# A minibinder for a HigA family antidote protein

The binder covers a mostly helical surface of a bacterial HigA family addiction module antidote protein, where methionine and leucine side chains lie among positively charged arginines.

Target sequence: MAKKLAPVHPGVYLRQTLAEIDISARQLALHIGTTPMRLSLVLRGLRPVSADLALRLERALGQSAGYWVNLQARYELETATDSVDLALTKIGLLTGIDGALASKKSVAAWAARI

Starting binder: DFSPYEREMLRLIEEAARAVREQGESPSLVDEFLDELESALPSPDPDDEEEFETFLEIYRRFMRKLERRARRR

This is the structural model for those sequences.
Amino acid sequence: MAKKLAPVHPGVYLRQTLAEIDISARQLALHIGTTPMRLSLVLRGLRPVSADLALRLERALGQSAGYWVNLQARYELETATDSVDLALTKIGLLTGIDGALASKKSVAAWAARI
Amino acid sequence: DFSPYEREMLRLIEEAARAVREQGESPSLVDEFLDELESALPSPDPDDEEEFETFLEIYRRFMRKLERRARRR
């Protein structure tokens, strides 16, 4: 049986980077001009890597801000999908716009579920 | 390199997040809690007992909120 894989918060990768370069969360936070508490929450997966933090990490660590933003966006999408599945089923395609943007298969699949 | 107060704050924050998840509540409740903490303690002094007591007040209020929500279901 295949297991459902848990979403991976970008703080996991940041924690690995800090361990590899032997720098504490406190040292990094002070270097990039944020608080040790804020950074610790990110490392524990309780706060997001914001665009602002991603830019600061790029300057300090050399990994692109896009790398961090993409990891965060993926985490948010996977986490949101798990949390709001029922609410999503209530959103139908916009008929006036959908005729230009959505495939006929997508509309048919949605209609079949009702 | 965290003080005993900082370590305990982080431990209790993790417990609150776990409780939200275990009760099936929205993750947004954790965000609201953390926003309140960061507003009240934006740059906590690691040795300041009064700031730790402020943290505990906010934490206890949040945990009572979770308890009330569990009873209403």
């Amino acid at each position: 049986m295949a297991k459902k894989l848990a979403p991976v918060h970008p703080g996991v990768y940041l924690r690995q980077t800090l361990a590899e370069i032997d720098i504490s969360a406190r040292q990094l936070a002070l270097h990039i001009g944020t608080t040790p508490m804020r950074l610790s929450l990110v490392l524990r997966g309780l706060r997001p890597v914001s665009a602002d933090l991603a830019l600061r990490l790029e300057r300090a660590l050399g990994q692109s801000a896009g790398y961090w933003v993409n990891l965060q966006a993926r985490y948010e999408l996977e986490t949101a999908t798990d949390s709001v599945d029922l609410a999503l089923t209530k959103i139908g395609l916009l008929t006036g716009i959908d005729g230009a943007l959505a495939s006929k298969k997508s509309v048919a699949a949605w209609a079949a579920r009702i | 390199d965290f003080s005993p107060y900082e370590r305990e704050m982080l431990r209790l924050i993790e417990e609150a997040a776990r409780a939200v998840r275990e009760q099936g509540e929205s993750p947004s409740l954790v965000d609201e809690f953390l926003d309140e903490l960061e507003s009240a303690l934006p740059s906590p002094d690691p040795d300041d007992e009064e700031e730790f007591e402020t943290f505990l007040e906010i934490y206890r209020r949040f945990m009572r909120k979770l308890e009330r929500r569990a009873r209403r279901r």

Structures and effects on binding are all computed, with none measured in an experiment. Each step makes substitutions in the reference, meaning the best design so far.

## The loop after helix 2 and the face of helix 1

Step 1 changes serine 28 to lysine in helix 2 and proline 44 to alanine in the following loop, and predicted binding is about the same. Neither residue at 28 makes steady contact with the target. Pro44 rests against target Met37, whereas Ala44 rests against target Thr35, so one small contact replaces another. The starting design remains the reference.

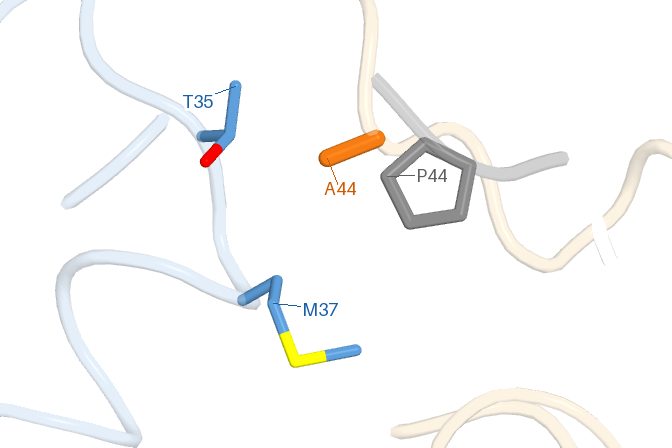
Proline 44 to alanine near target Thr35 and Met37, with the old side chain in gray, the new one in orange and target residues in blue. In every panel, a dashed line is a polar contact in that particular model; some don't hold up in repeat predictions, and the text doesn't count them.

Step 2, leucine 10 to phenylalanine in helix 1, is predicted to boost binding greatly. Leu10 lies against target Ser40 and Arg44; Phe10 keeps both and also reaches target Met37. The larger ring probably covers more nonpolar surface, and methionine is a good partner for aromatic side chains. Binder Pro42 also gains contact with target Thr35. This design becomes the reference.

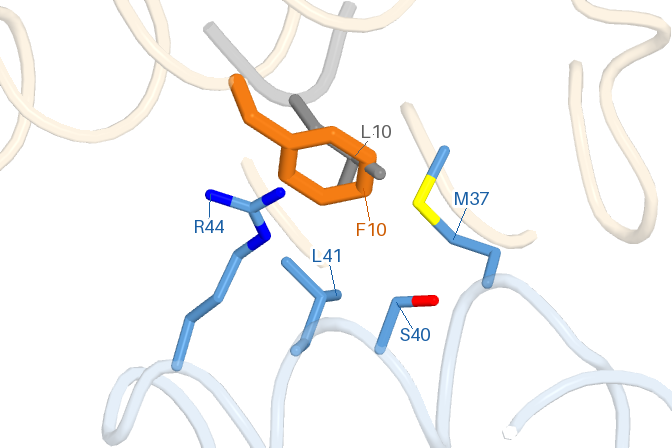
Leucine 10 to phenylalanine, with target Met37, Ser40, Leu41 and Arg44.

In step 3, glutamate 6 to phenylalanine in helix 1 leaves the prediction essentially level. Glu6 forms a salt bridge with target Arg26 in the starting design, but has no steady partner in the current reference. Phe6 finds none either, and is not kept.

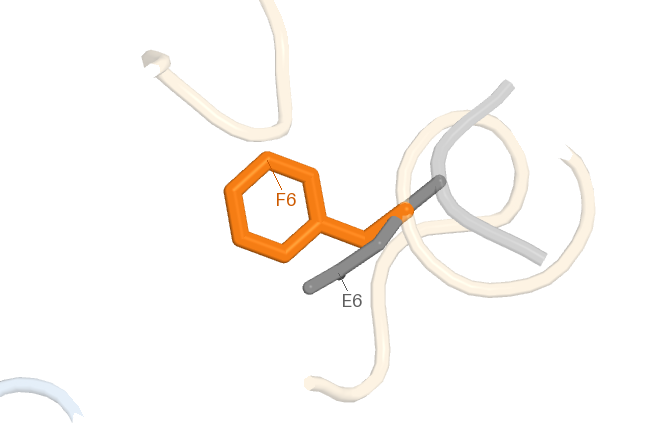
Glutamate 6 to phenylalanine, with no target residue close enough to draw.

Step 4, proline 42 to aspartate in the loop, is disfavored by the calculation. Pro42 sits against target Thr35, and its backbone hydrogen-bonds to that of target Met37. Asp42 only grazes Thr35 and loses the bond. Binder Phe10 also loses target Met37, and binder Ser43 loses target Pro36. A charged group may be hard to accommodate where the backbones meet.

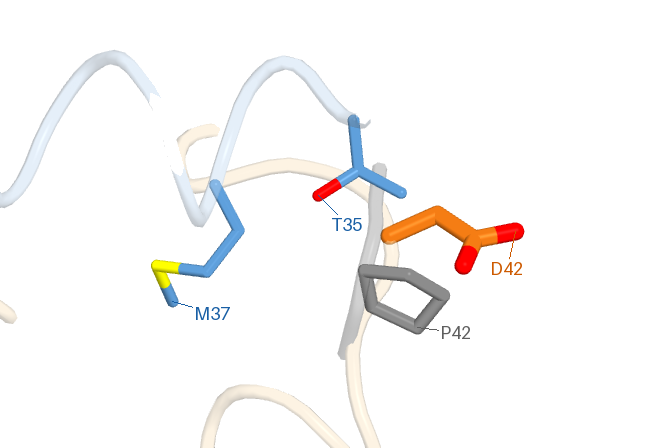
Proline 42 to aspartate, with target Thr35 and Met37.

## The binder's helices and the adjoining loop

Step 5 combines phenylalanine 10 to aspartate in helix 1 with leucine 34 to valine in helix 2, giving a far poorer predicted binder. In the reference, Phe10 covers target Met37, Ser40 and Arg44, while Leu34 meets target Leu41, Leu46 and Arg47. The variant cannot be placed reliably on the target. Both substitutions remove nonpolar bulk, and either could be responsible.

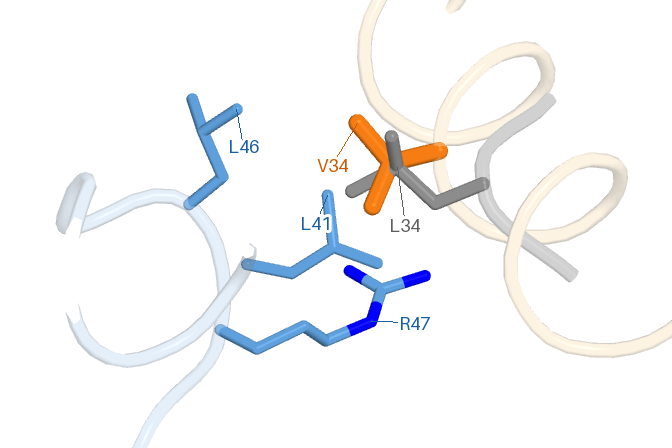
Leucine 34 to valine, with target Leu41, Leu46 and Arg47.

With phenylalanine 33 to tyrosine in helix 2, step 6 comes out far behind in the prediction. Phe33 has no steady target contact, yet the variant's binding position becomes uncertain. The contacts do not explain this; the added hydroxyl may disturb the binder's own core.

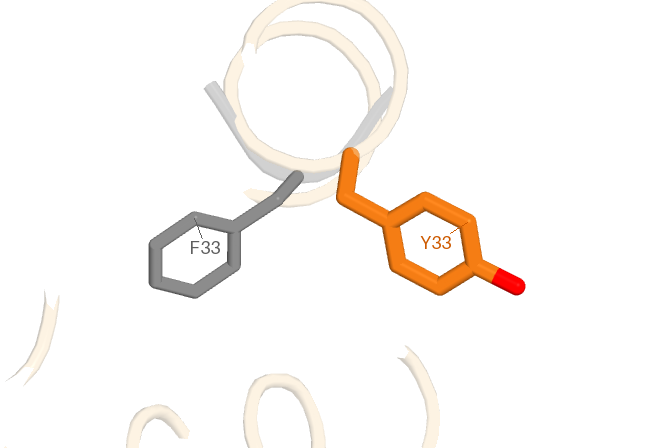
Phenylalanine 33 to tyrosine, laid onto the reference pose, with no target residue close enough to draw.

Step 7, proline 44 to valine in the loop, is predicted to diminish binding. Valine touches target Met37 as proline does, but neighboring Ser43 loses target Pro36. Since alanine is tolerated in step 1, valine's branched shape seems a likelier cause than the loss of proline itself.

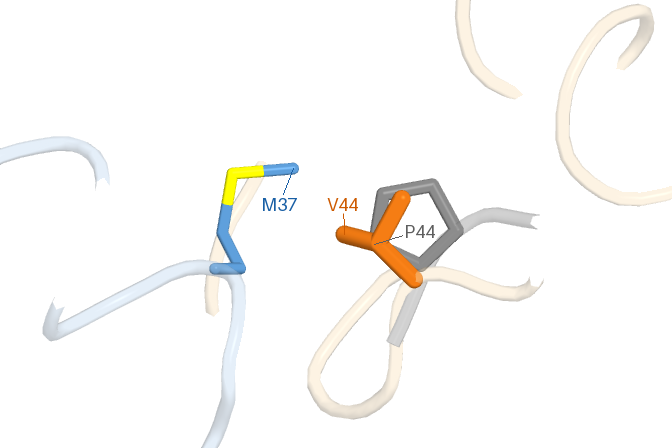
Proline 44 to valine, with target Met37.

## Around target Arg26, Arg38 and Arg47

Step 8 changes glutamate 38 to methionine in helix 2 and serine 43 to methionine in the loop. The result is much less likely to bind, by the model. Glu38 forms salt bridges with target Arg38 and Arg47 and lies along target Met37, Arg38 and Leu41. Ser43 hydrogen-bonds to target Arg26 and touches target Pro36. Methionine can replace neither polar interaction, which may be why no dependable complex emerges.

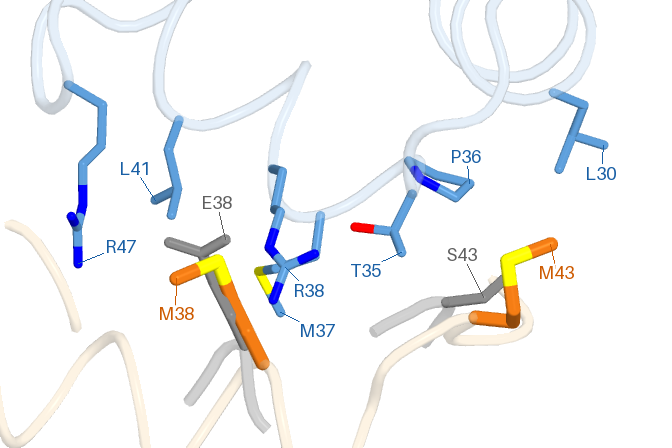
Glutamate 38 and serine 43 each changed to methionine, with target residues including Pro36, Met37, Arg38 and Arg47.

Step 9 pairs glutamate 38 to lysine with serine 43 to methionine and is strongly disfavored by the calculation. The binder's placement is again unresolved. Lysine would bring positive charge to the arginines that Glu38 bridges, but both this step and the previous one include Met43, so neither isolates position 38.

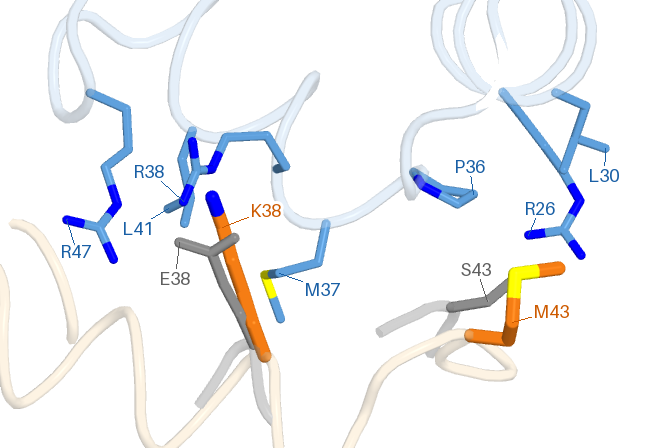
Glutamate 38 to lysine and serine 43 to methionine, laid onto the reference pose, with target residues including Arg26, Pro36, Arg38 and Arg47.

Step 10 changes phenylalanine 2 to aspartate near the N-terminus and serine 43 to aspartate in the loop, and comes out ahead in the prediction. Neither residue at 2 holds a steady target contact here. Asp43 stays against target Pro36, lies along target Arg26 and turns serine's hydrogen bond with that arginine into a salt bridge. The charge pairing is a plausible cause, though it is not tested alone. Both substitutions enter the reference.

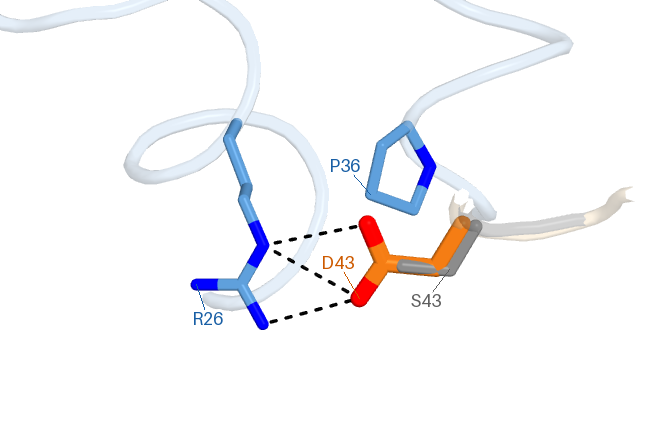
Serine 43 to aspartate, with target Arg26 and Pro36.

In step 11, proline 42 to alanine makes no appreciable difference to predicted binding. Unlike aspartate, alanine preserves both the contact with target Thr35 and the backbone hydrogen bond to target Met37. A compact, uncharged residue appears sufficient at this loop position. The reference keeps proline.

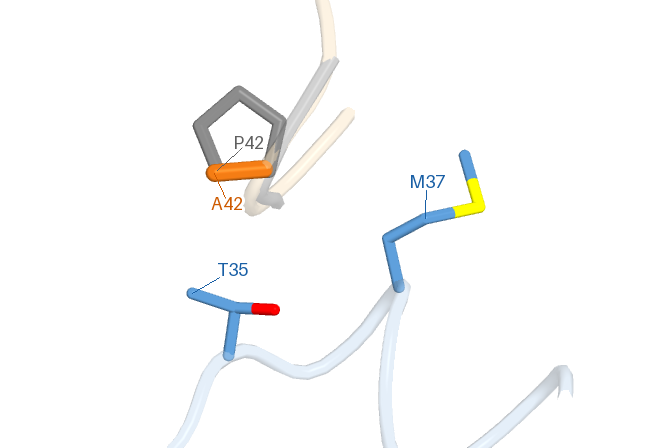
Proline 42 to alanine, with target Thr35 and Met37.

Step 12, aspartate 1 to threonine at the N-terminus with glutamate 38 to arginine, yields a much poorer predicted binder. Asp1 has no steady target contact, while Glu38 pairs with target Arg38 and Arg47. The variant has no trustworthy bound arrangement. Repulsion between arginines is the likely explanation, although a contribution from Thr1 cannot be excluded.

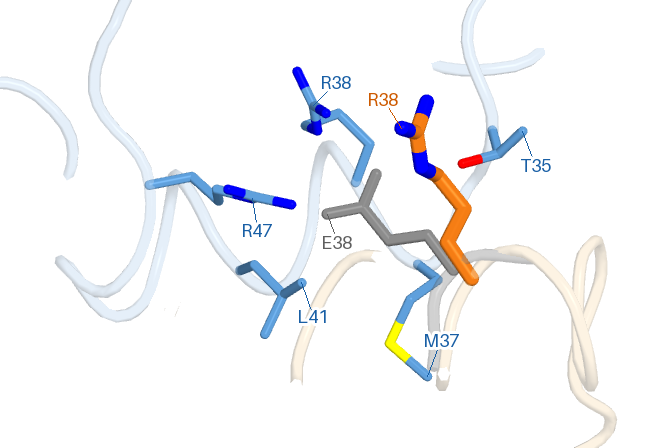
Glutamate 38 to arginine, laid onto the reference pose, with target Thr35, Met37, Arg38, Leu41 and Arg47.

## The patch formed by target Met37, Leu41 and Leu46

Step 13 makes two helix 2 substitutions, leucine 34 to isoleucine and leucine 37 to glutamine, which are predicted to diminish binding sharply. Leu34 fits against target Leu41, Leu46 and Arg47, and Leu37 just brushes target Met37. The model cannot settle on a placement for the variant. Altered branching at 34 or added polarity at 37 could each spoil the fit.

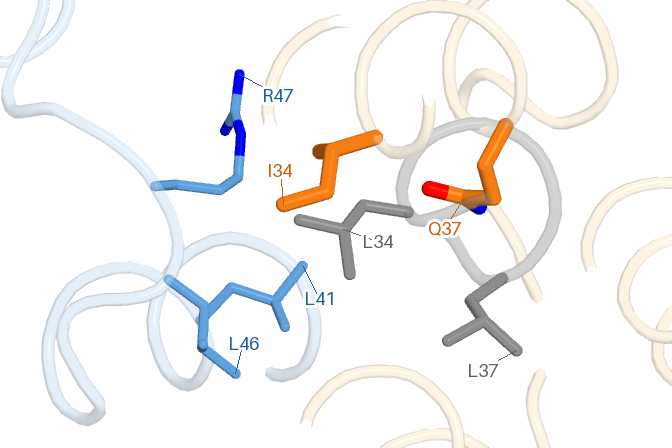
Leucine 34 to isoleucine and leucine 37 to glutamine, with target Leu41, Leu46 and Arg47.

Step 14, glutamate 6 to phenylalanine with leucine 37 to isoleucine, is favored by the calculation. Position 6 still has no steady target contact, but Ile37 settles against target Met37, which leucine hardly reaches. Phe6 alone is neutral in step 3, so isoleucine's closer fit is the likelier source of the gain, though that comparison uses an earlier reference. Both substitutions are carried forward.

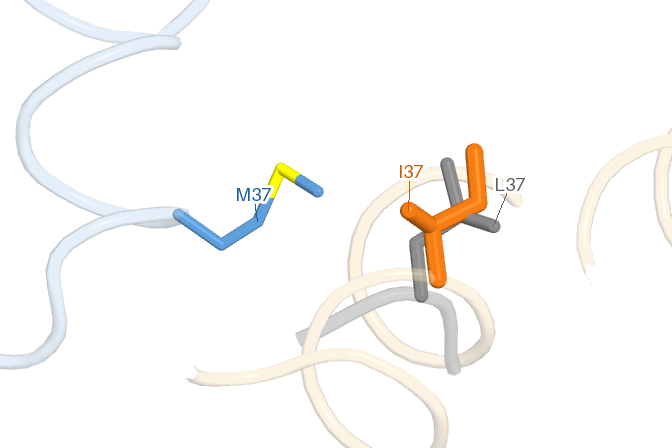
Leucine 37 to isoleucine, with target Met37.

Step 15 combines glutamate 14 to aspartate in helix 1 with proline 42 to alanine, and predicted binding stays about even. Glu14 lies against target Leu46, which the shorter aspartate only skims. Ala42 again preserves proline's contacts. Binder Ile13 loses target Leu46 and binder Glu38 loses target Met37, apparently at little cost. The reference is unchanged.

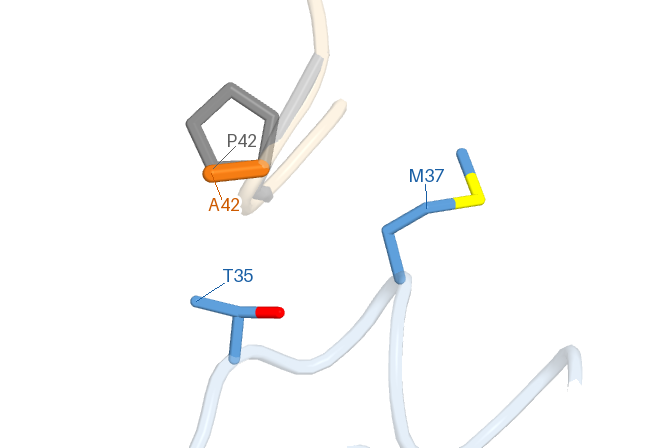
Proline 42 to alanine, with target Thr35 and Met37.

Step 16, isoleucine 13 to tyrosine in helix 1 with aspartate 31 to threonine in helix 2, falls far behind in the prediction. Tyr13 keeps isoleucine's contact with target Leu46 and adds target Leu41, while Thr31 gives up aspartate's salt bridge with target Arg47. Binder Phe6 gains target Met37, and the backbone of binder Leu34 gains a hydrogen bond to Arg47. However, binder Met9, Ile37 and Glu38 all lose Met37. The bulky tyrosine may shift the helices, but its effect cannot be separated from that of the lost salt bridge.

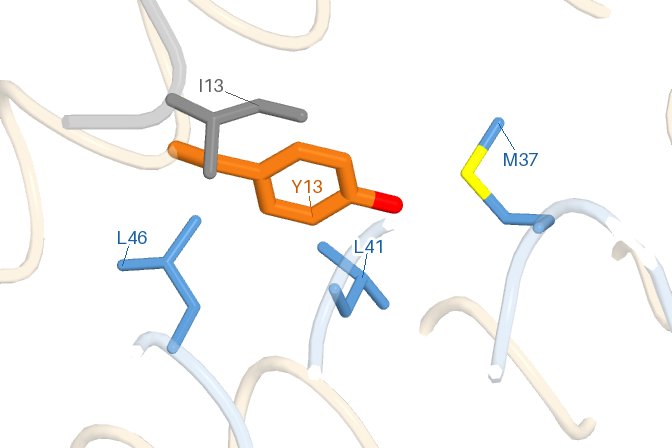
Isoleucine 13 to tyrosine, with target Met37, Leu41 and Leu46.

## The whole interface

The best design comes from step 14 and is a far better predicted binder than the start, with a confidently modelled interface. It carries Asp2, Phe6, Phe10, Ile37 and Asp43. In this complex, Asp2 also forms a salt bridge with target Arg44.

Final binder: DDSPYFREMFRLIEEAARAVREQGESPSLVDEFLDEIESALPDPDPDDEEEFETFLEIYRRFMRKLERRARRR

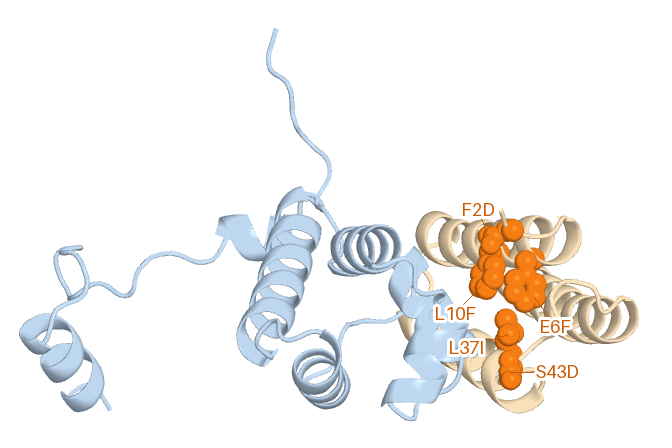
The final complex, with the target in pale blue, the binder in pale orange and side chains that differ from the start as orange spheres.

The predictions favor a closely fitted nonpolar center over target Met37, Leu41 and Leu46. The clearest gain comes from an aromatic ring at binder position 10, with Met9, Ile13, Leu34 and Ile37 completing the patch. Around it, they favor acidic partners for the target's arginines: binder Glu38 for Arg38 and Arg47, Asp31 and Asp35 for Arg47, Asp43 for Arg26, and possibly Asp2 for Arg44. In the loop, proline or alanine suits positions 42 and 44, with the backbone at 42 bonded to target Met37.

The calculations argue against aspartate at binder position 42, valine at 44 and tyrosine at 33. With less certainty, because the substitutions come in pairs, they also argue against losing the negative charge at 31 or 38, replacing Leu34 with valine or isoleucine, placing polar residues at 10 or 37, and using tyrosine at 13 or methionine at 43.